# Minibinder mutations against a DUF3846 domain-containing protein

The target is the DUF3846 domain-containing protein from Mammaliicoccus sciuri.

Target sequence: MTQVILYDNKTRTFSQVIIPQRDVPYEFMCELLNCEMIELVSLTNDIDIFVDENGLLKEFTDINVLQDLKTGFQHQMTGKMLFVTADEEDGSTVGLSDEQVKYIIDNVVIKTVPAHLFL

Starting binder sequence: MTYEIEGGYRIRPVPMGKKYNVEKLLPKSDSWLPIAIIPKEVVPEAIEILREHGPAGVIRFSRRVSELENQ

Backbone model:
Amino acid sequence: MTQVILYDNKTRTFSQVIIPQRDVPYEFMCELLNCEMIELVSLTNDIDIFVDENGLLKEFTDINVLQDLKTGFQHQMTGKMLFVTADEEDGSTVGLSDEQVKYIIDNVVIKTVPAHLFL
Amino acid sequence: MTYEIEGGYRIRPVPMGKKYNVEKLLPKSDSWLPIAIIPKEVVPEAIEILREHGPAGVIRFSRRVSELENQ
């Protein structure tokens, strides 16, 4: 069983998604993110984030401001955010360890704000 | 600029950013899976690492670079 974390910017909630296999299929990730192409952004602790590659080129109504409170990392993204990791040997997208999930719970804060207030 | 690398890899700029994604071709679906992110300045080094050490090498390189940038 593989676990990943999805942040939904419309409900402003994190959810755990359980997958009955080791690898997270590409098409499933696109479905979760409601997009056709995904872009990778790295956090720390080997945690990666997938987002809609073209999200900033579409009309968006809000912006997610992600902060890692431990490292001071801050990044701005739009749309849903999918937290995963990669298998170092073959580059396959795989689920998070319990330690990585705990890291996100303990250290990652996302504030979703209307785009016009931010720009 | 997109860099095509033998073995089913490419390195492609992300939109509106200074970064590139390293992507692996998924032959059954004809889709490109991002496996690593690197700054533009180190693309030549990432290509050498990918050729010499494969995806494992470039992922470790990307993670180390990302950690330094996040500090």

All structures and binding outcomes here are a computer model's predictions about the interface, not measurements.

## Trial 1: p.Arg63Glu

Arg63, in the binder's second helix, forms salt bridges with the target's Asp46, Asp48 and Glu88 and a hydrogen bond with its Thr85. What happens when glutamate takes its place?

The modelled interaction gets much weaker, and the starting design remains the baseline. The model cannot place the variant reliably on the target. Reversing the charge probably turns attraction to this acidic cluster into repulsion.

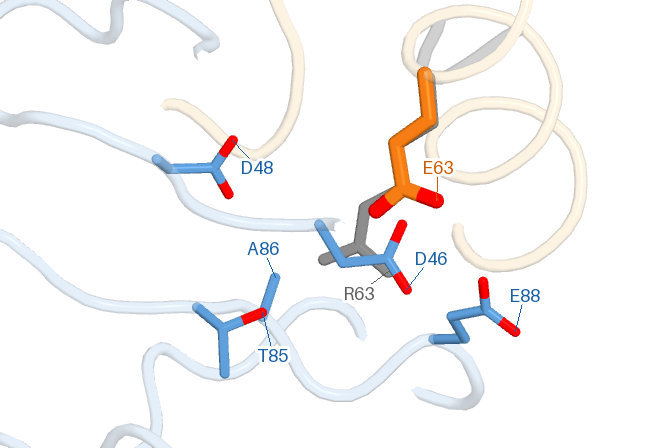
Binder mutation p.Arg63Glu, with the old side chain in gray, the new one in orange, and target residues including Asp46, Asp48 and Glu88 in blue. Here and below, any dashes link polar atoms that lie close in one sampled model; the text counts only contacts that most of the models share.

## Trial 2: p.Pro55Asn

Pro55, in the same binder helix, rests against the target's Asp90. How does asparagine fare here?

It is computed to be strongly unfavorable, so proline stays. No dependable binding arrangement emerges. Proline's ring restricts the backbone, and a more flexible, polar residue may fail to hold this part of the helix in position against the target.

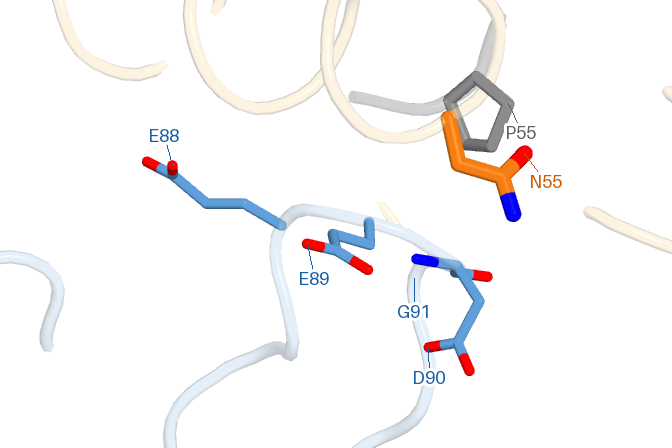
Binder mutation p.Pro55Asn beside target residues Glu88, Glu89, Asp90 and Gly91.

## Trial 3: p.Arg60Asn

Arg60, also in the binder's second helix, only grazes Glu88 in a target loop. What does a change to asparagine do?

The variant is predicted to bind far worse and is set aside. Its position on the target is uncertain. So slight a contact hardly explains the loss, although arginine's positive charge may attract the acidic surface without close contact.

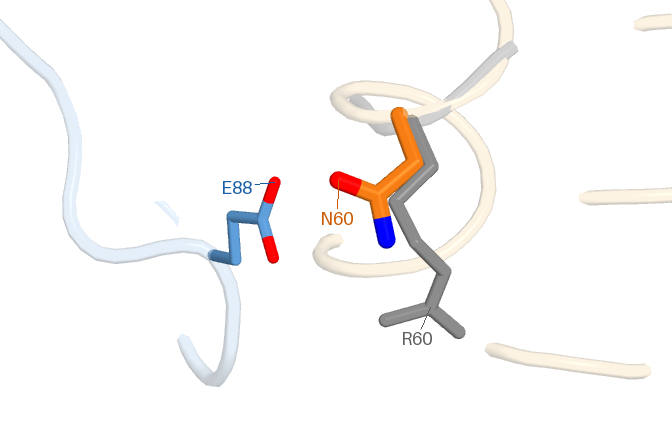
Binder mutation p.Arg60Asn with the target's Glu88.

## Trial 4: p.Ile37Leu

Ile37, in the binder's fourth strand, lies against Leu40 in a target strand. Does its isomer leucine make a difference?

The modelled interface improves, and this variant becomes the baseline. Leu37 meets the target's Val41 and Ser42 instead of Leu40. Elsewhere, binder Ala56 gains contact with target Glu89, while binder Arg63 loses its salt bridge to target Asp48. Leucine branches farther from the backbone than isoleucine does, which may help it fit along the target strand.

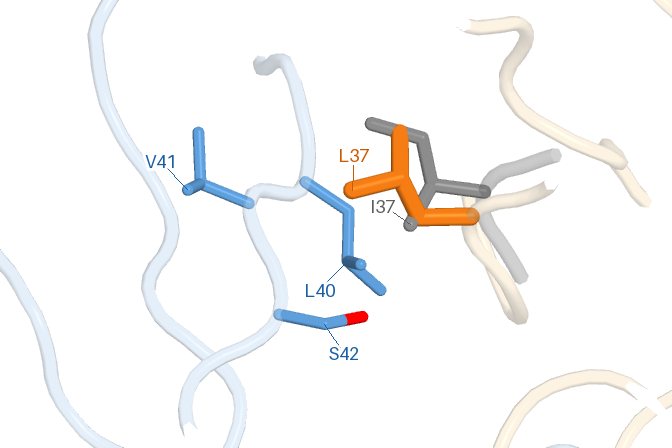
Binder mutation p.Ile37Leu with target residues Leu40, Val41 and Ser42.

## Trial 5: p.Arg63Glu

In the Leu37 baseline, binder Arg63 pairs with the target's Asp46 and Glu88 and hydrogen-bonds to its Thr85 and the backbone of its Ala86. How does glutamate do in this setting?

The modelled interface deteriorates sharply, and Arg63 is retained. The variant has no well-defined placement. Even without the bridge to target Asp48, this position faces acidic side chains that would likely repel another carboxylate.

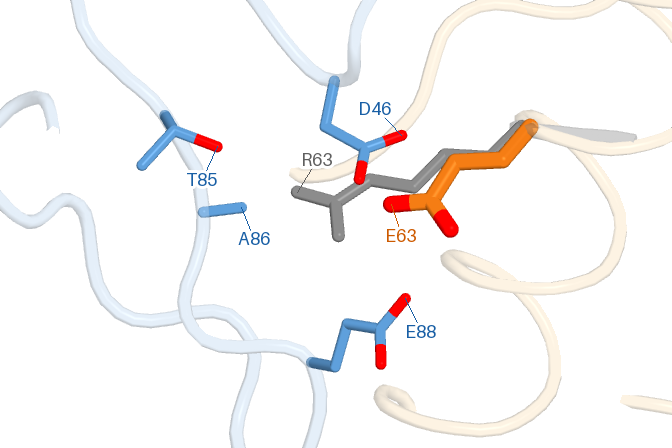
Binder mutation p.Arg63Glu among target residues Asp46, Thr85, Ala86 and Glu88.

## Trial 6: p.Ala56Tyr

Ala56, in the binder's second helix, touches Glu89 in a target loop. What follows from exchanging it for tyrosine?

Binding is predicted to be much worse, so the baseline keeps alanine. The modelled complex is too uncertain to show what tyrosine touches. One plausible reading is that the helix sits close enough to the loop to admit a methyl group but not an aromatic ring.

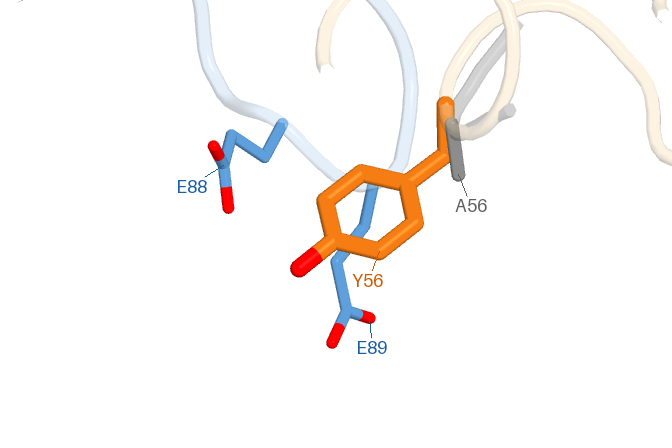
Binder mutation p.Ala56Tyr next to target residues Glu88 and Glu89.

## Trial 7: p.Pro34Phe

Pro34, in the binder's fourth strand, nestles against the target's Ile38, Leu40 and Phe50. How does phenylalanine compare on this hydrophobic patch?

The mutation is computed to be highly unfavorable and is dropped. The model settles on no trustworthy complex. Phenylalanine matches the patch in chemistry, so the likelier problem is its bulk or the loss of the backbone shape that proline imposes.

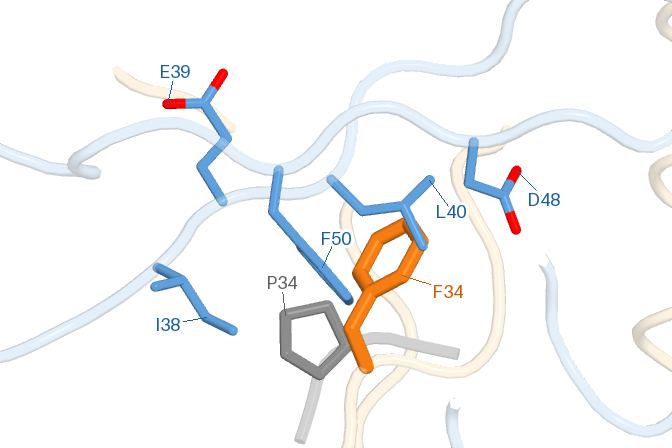
Binder mutation p.Pro34Phe with target residues including Ile38, Leu40 and Phe50.

## Trial 8: p.Arg63Gln

Binder Arg63 makes salt bridges to target Asp46 and Glu88, as well as hydrogen bonds to target Thr85 and Ala86. What is the effect of glutamine, which is polar and neutral?

The modelled interaction becomes far weaker, leaving the baseline as it is. No reliable contacts can be assigned. Glutamine can donate hydrogen bonds and brings no repelling charge, which suggests that the site needs arginine's positive charge, its reach, or both.

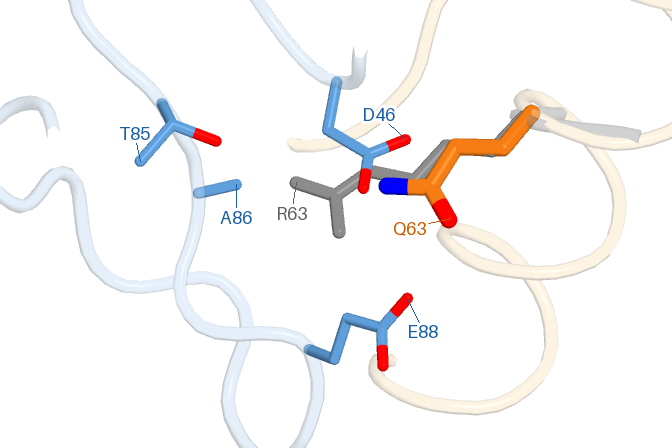
Binder mutation p.Arg63Gln near target residues Asp46, Thr85, Ala86 and Glu88.

## Trial 9: p.Arg60Glu

In the Leu37 baseline, binder Arg60 still just brushes the target's Glu88. What if it becomes glutamate?

This variant is predicted to bind much worse and is not kept. How it would sit on the target is unclear, and the original contact again explains little. With both neutral asparagine and acidic glutamate faring badly, the lost positive charge is a plausible common cause.

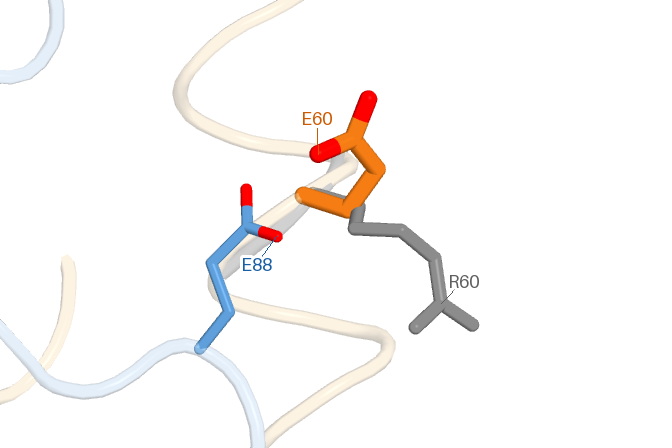
Binder mutation p.Arg60Glu alongside the target's Glu88.

## Trial 10: p.Arg12Val

Arg12, in the binder's second strand, forms a salt bridge with Glu53 in a target loop. How does valine, a common strand residue, perform here?

The modelled interface deteriorates severely, so arginine stays. The binder's placement becomes doubtful. Valine cannot form the salt bridge, and removing the positive charge may also expose repulsion between target Glu53 and the binder's nearby Glu23.

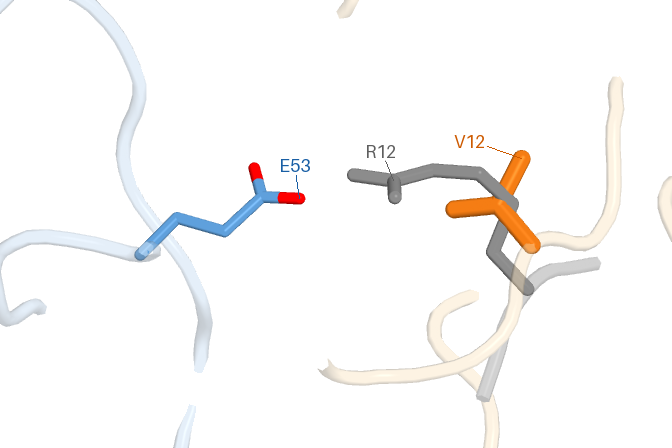
Binder mutation p.Arg12Val with the target's Glu53.

## Trial 11: p.Leu37Phe

Binder Leu37 sits against Val41 and Ser42 on the target strand. What does phenylalanine do in its place?

The modelled interaction gets much stronger, making this variant the new baseline. Phe37 covers target Leu40 as well as Val41 and Ser42, so its broad ring probably helps by spanning what isoleucine and leucine each reach only in part.

The surrounding interface shifts too. Binder Leu33, Pro34 and Ile59 gain contacts with target Phe50, Glu39 and Gly91, respectively. Binder Pro15 and Ile35 lose theirs with target Glu53 and Gly91, and binder Lys24 gives up a hydrogen bond to the backbone of target Asp90.

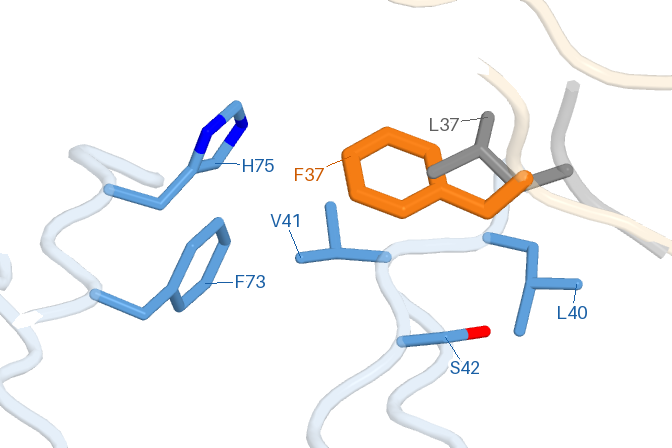
Binder mutation p.Leu37Phe with target residues Leu40, Val41, Ser42, Phe73 and His75.

## Trial 12: p.Leu33Val

Leu33, in the binder's fourth strand, now touches the target's aromatic Tyr26 and Phe50. How does the design respond to valine?

The change is computed to be very unfavorable, and Leu33 is kept. Val33 still meets target Tyr26 but no longer reaches Phe50. The shorter side chain may fill this space less well, though the missing contact need not be the whole explanation.

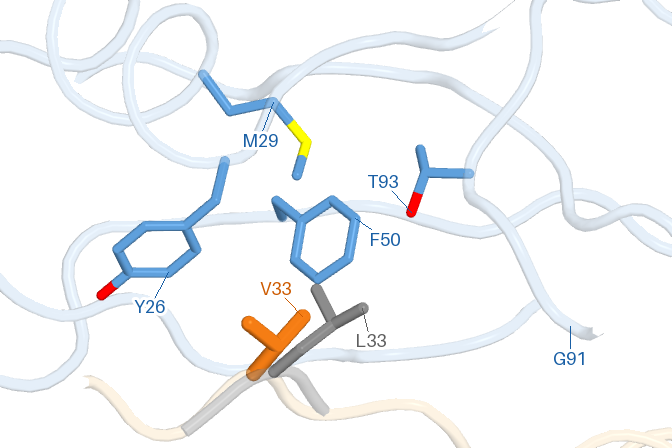
Binder mutation p.Leu33Val with target residues including Tyr26, Met29 and Phe50.

## Trial 13: p.Phe37Tyr

Binder Phe37 lies across the target's Leu40, Val41 and Ser42. What comes of adding a hydroxyl group to make tyrosine?

Predicted binding is about the same, and the baseline keeps Phe37. Tyr37 touches the same target residues, suggesting that the ring is what matters. Binder Met16 gains backbone hydrogen bonds with target Glu39 and His75 but leaves target Leu56, while binder Pro15 regains target Glu53 and binder Asn70 loses target Thr71. Binder Leu33 also parts from target Phe50, so losing that contact is not always costly.

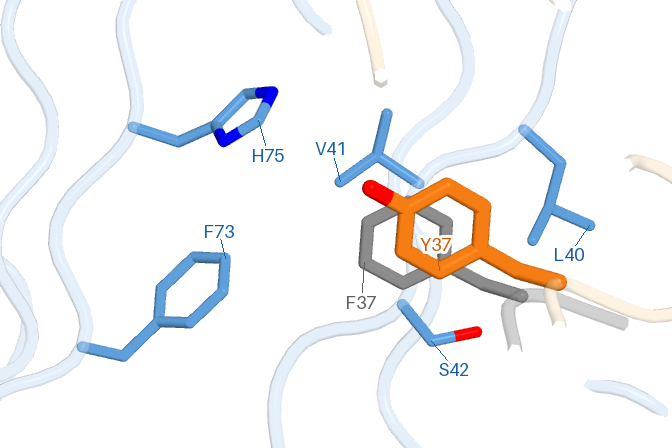
Binder mutation p.Phe37Tyr beside target residues Leu40, Val41, Ser42, Phe73 and His75.

## Trial 14: p.Phe37Thr

What if threonine replaces binder Phe37, where the ring meets the target's Leu40, Val41 and Ser42?

The binder is predicted to bind far worse, so phenylalanine remains. The model finds no convincing way to seat the variant. Threonine is small, polar and, like isoleucine, branched near the backbone, so it probably cannot cover the surface that an aromatic ring does.

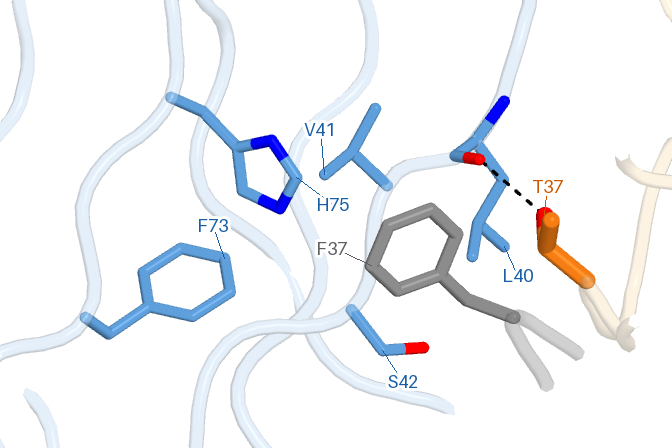
Binder mutation p.Phe37Thr near target residues Leu40, Val41, Ser42, Phe73 and His75.

## Trial 15: p.Arg63Tyr

In the Phe37 baseline, binder Arg63 leans on and pairs with target Asp46 and Glu88, while hydrogen-bonding to target Thr85 and Ala86. How does tyrosine compare?

With tyrosine the modelled interaction is much weaker, and the mutation is discarded. Its contacts cannot be read with confidence. Tyrosine offers size and a hydrogen-bonding group, but these apparently do not substitute for a positive charge between acidic residues.

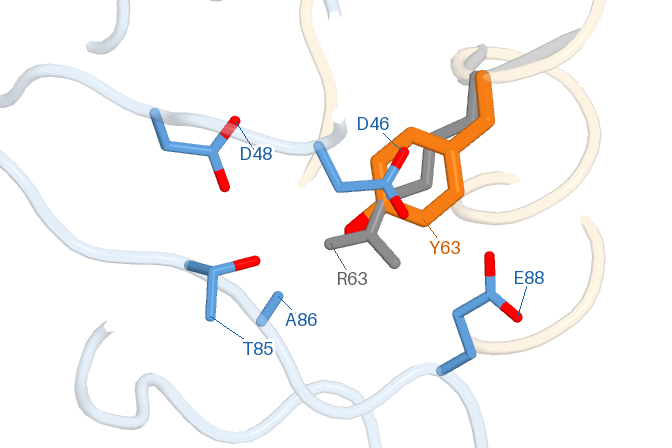
Binder mutation p.Arg63Tyr with target residues including Asp46, Thr85 and Glu88.

## Trial 16: p.Pro34Ile

Binder Pro34 now contacts the target's Glu39 along with its Ile38, Leu40 and Phe50. What does the aliphatic side chain of isoleucine do here?

The modelled interface deteriorates greatly, and proline is retained. The bound arrangement is left unresolved. Since isoleucine and phenylalanine are both hydrophobic and both do poorly, proline's compact ring or its constrained backbone is likely the important feature.

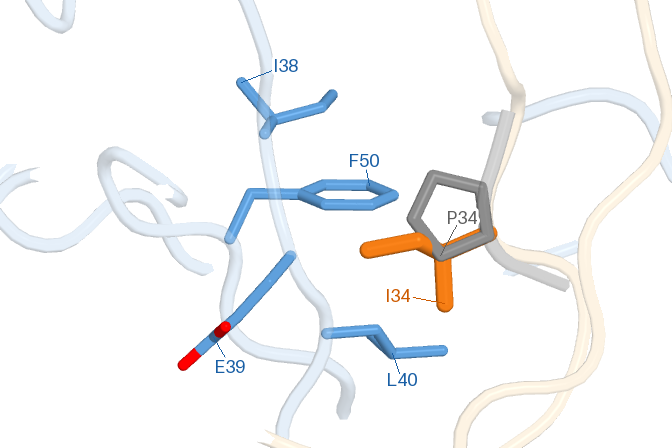
Binder mutation p.Pro34Ile among target residues Ile38, Glu39, Leu40 and Phe50.

## Trial 17: p.Arg63Glu

Binder Arg63 keeps its links to the target's Asp46, Thr85, Ala86 and Glu88. How does glutamate fare with Phe37 present in the binder?

It is computed to be strongly unfavorable, and the baseline stands. Once more, the model gives no secure placement. The charge reversal is costly whether binder position 37 holds isoleucine, leucine or phenylalanine, so better packing there seems unable to offset it.

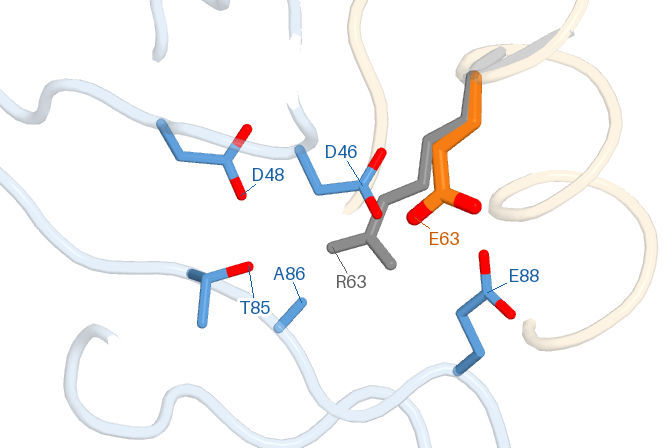
Binder mutation p.Arg63Glu with target residues Asp46, Asp48, Thr85, Ala86 and Glu88.

## The design with p.Ile37Phe

The best design overall is the variant from trial 11. It differs from the starting binder only by p.Ile37Phe and is predicted to bind far better, with a confidently modelled interface.

Final binder sequence: MTYEIEGGYRIRPVPMGKKYNVEKLLPKSDSWLPIAFIPKEVVPEAIEILREHGPAGVIRFSRRVSELENQ

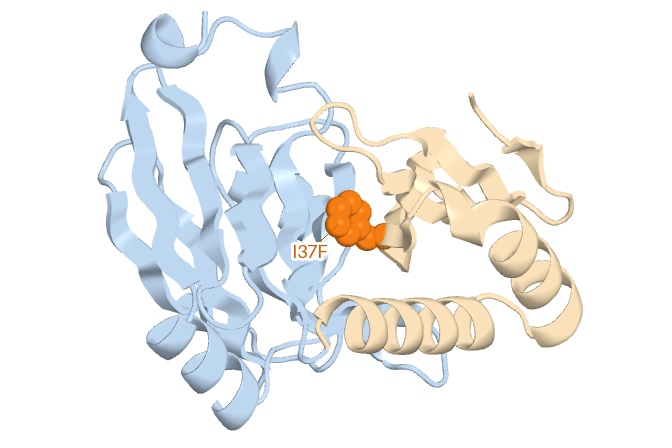
The whole final complex, with the target in pale blue, the binder in pale orange and the side chain from p.Ile37Phe as orange spheres.

## What this target wants from a binder

The predictions favor closely fitted hydrophobic side chains on the binder's fourth strand. At position 37, facing target Leu40, Val41 and Ser42, phenylalanine and tyrosine do about equally well, ahead of leucine and then isoleucine. Proline is preferred at position 34, against target Ile38, Leu40 and Phe50, and leucine at position 33, beside target Tyr26 and Phe50.

They also favor positive charge opposite the target's acidic loops: binder Arg63 at target Asp46 and Glu88, binder Arg12 at target Glu53, and binder Arg60, which in the final design rests on target Glu88 and hydrogen-bonds to its backbone. In the binder's second helix, rigid Pro55 and small Ala56 are preferred, though each is compared with only one alternative.

The changes to avoid, by these predictions, are neutral or acidic replacements for those arginines, the loss of proline at 34 or 55, a bulky ring at 56, and short branched side chains at 33 or 37.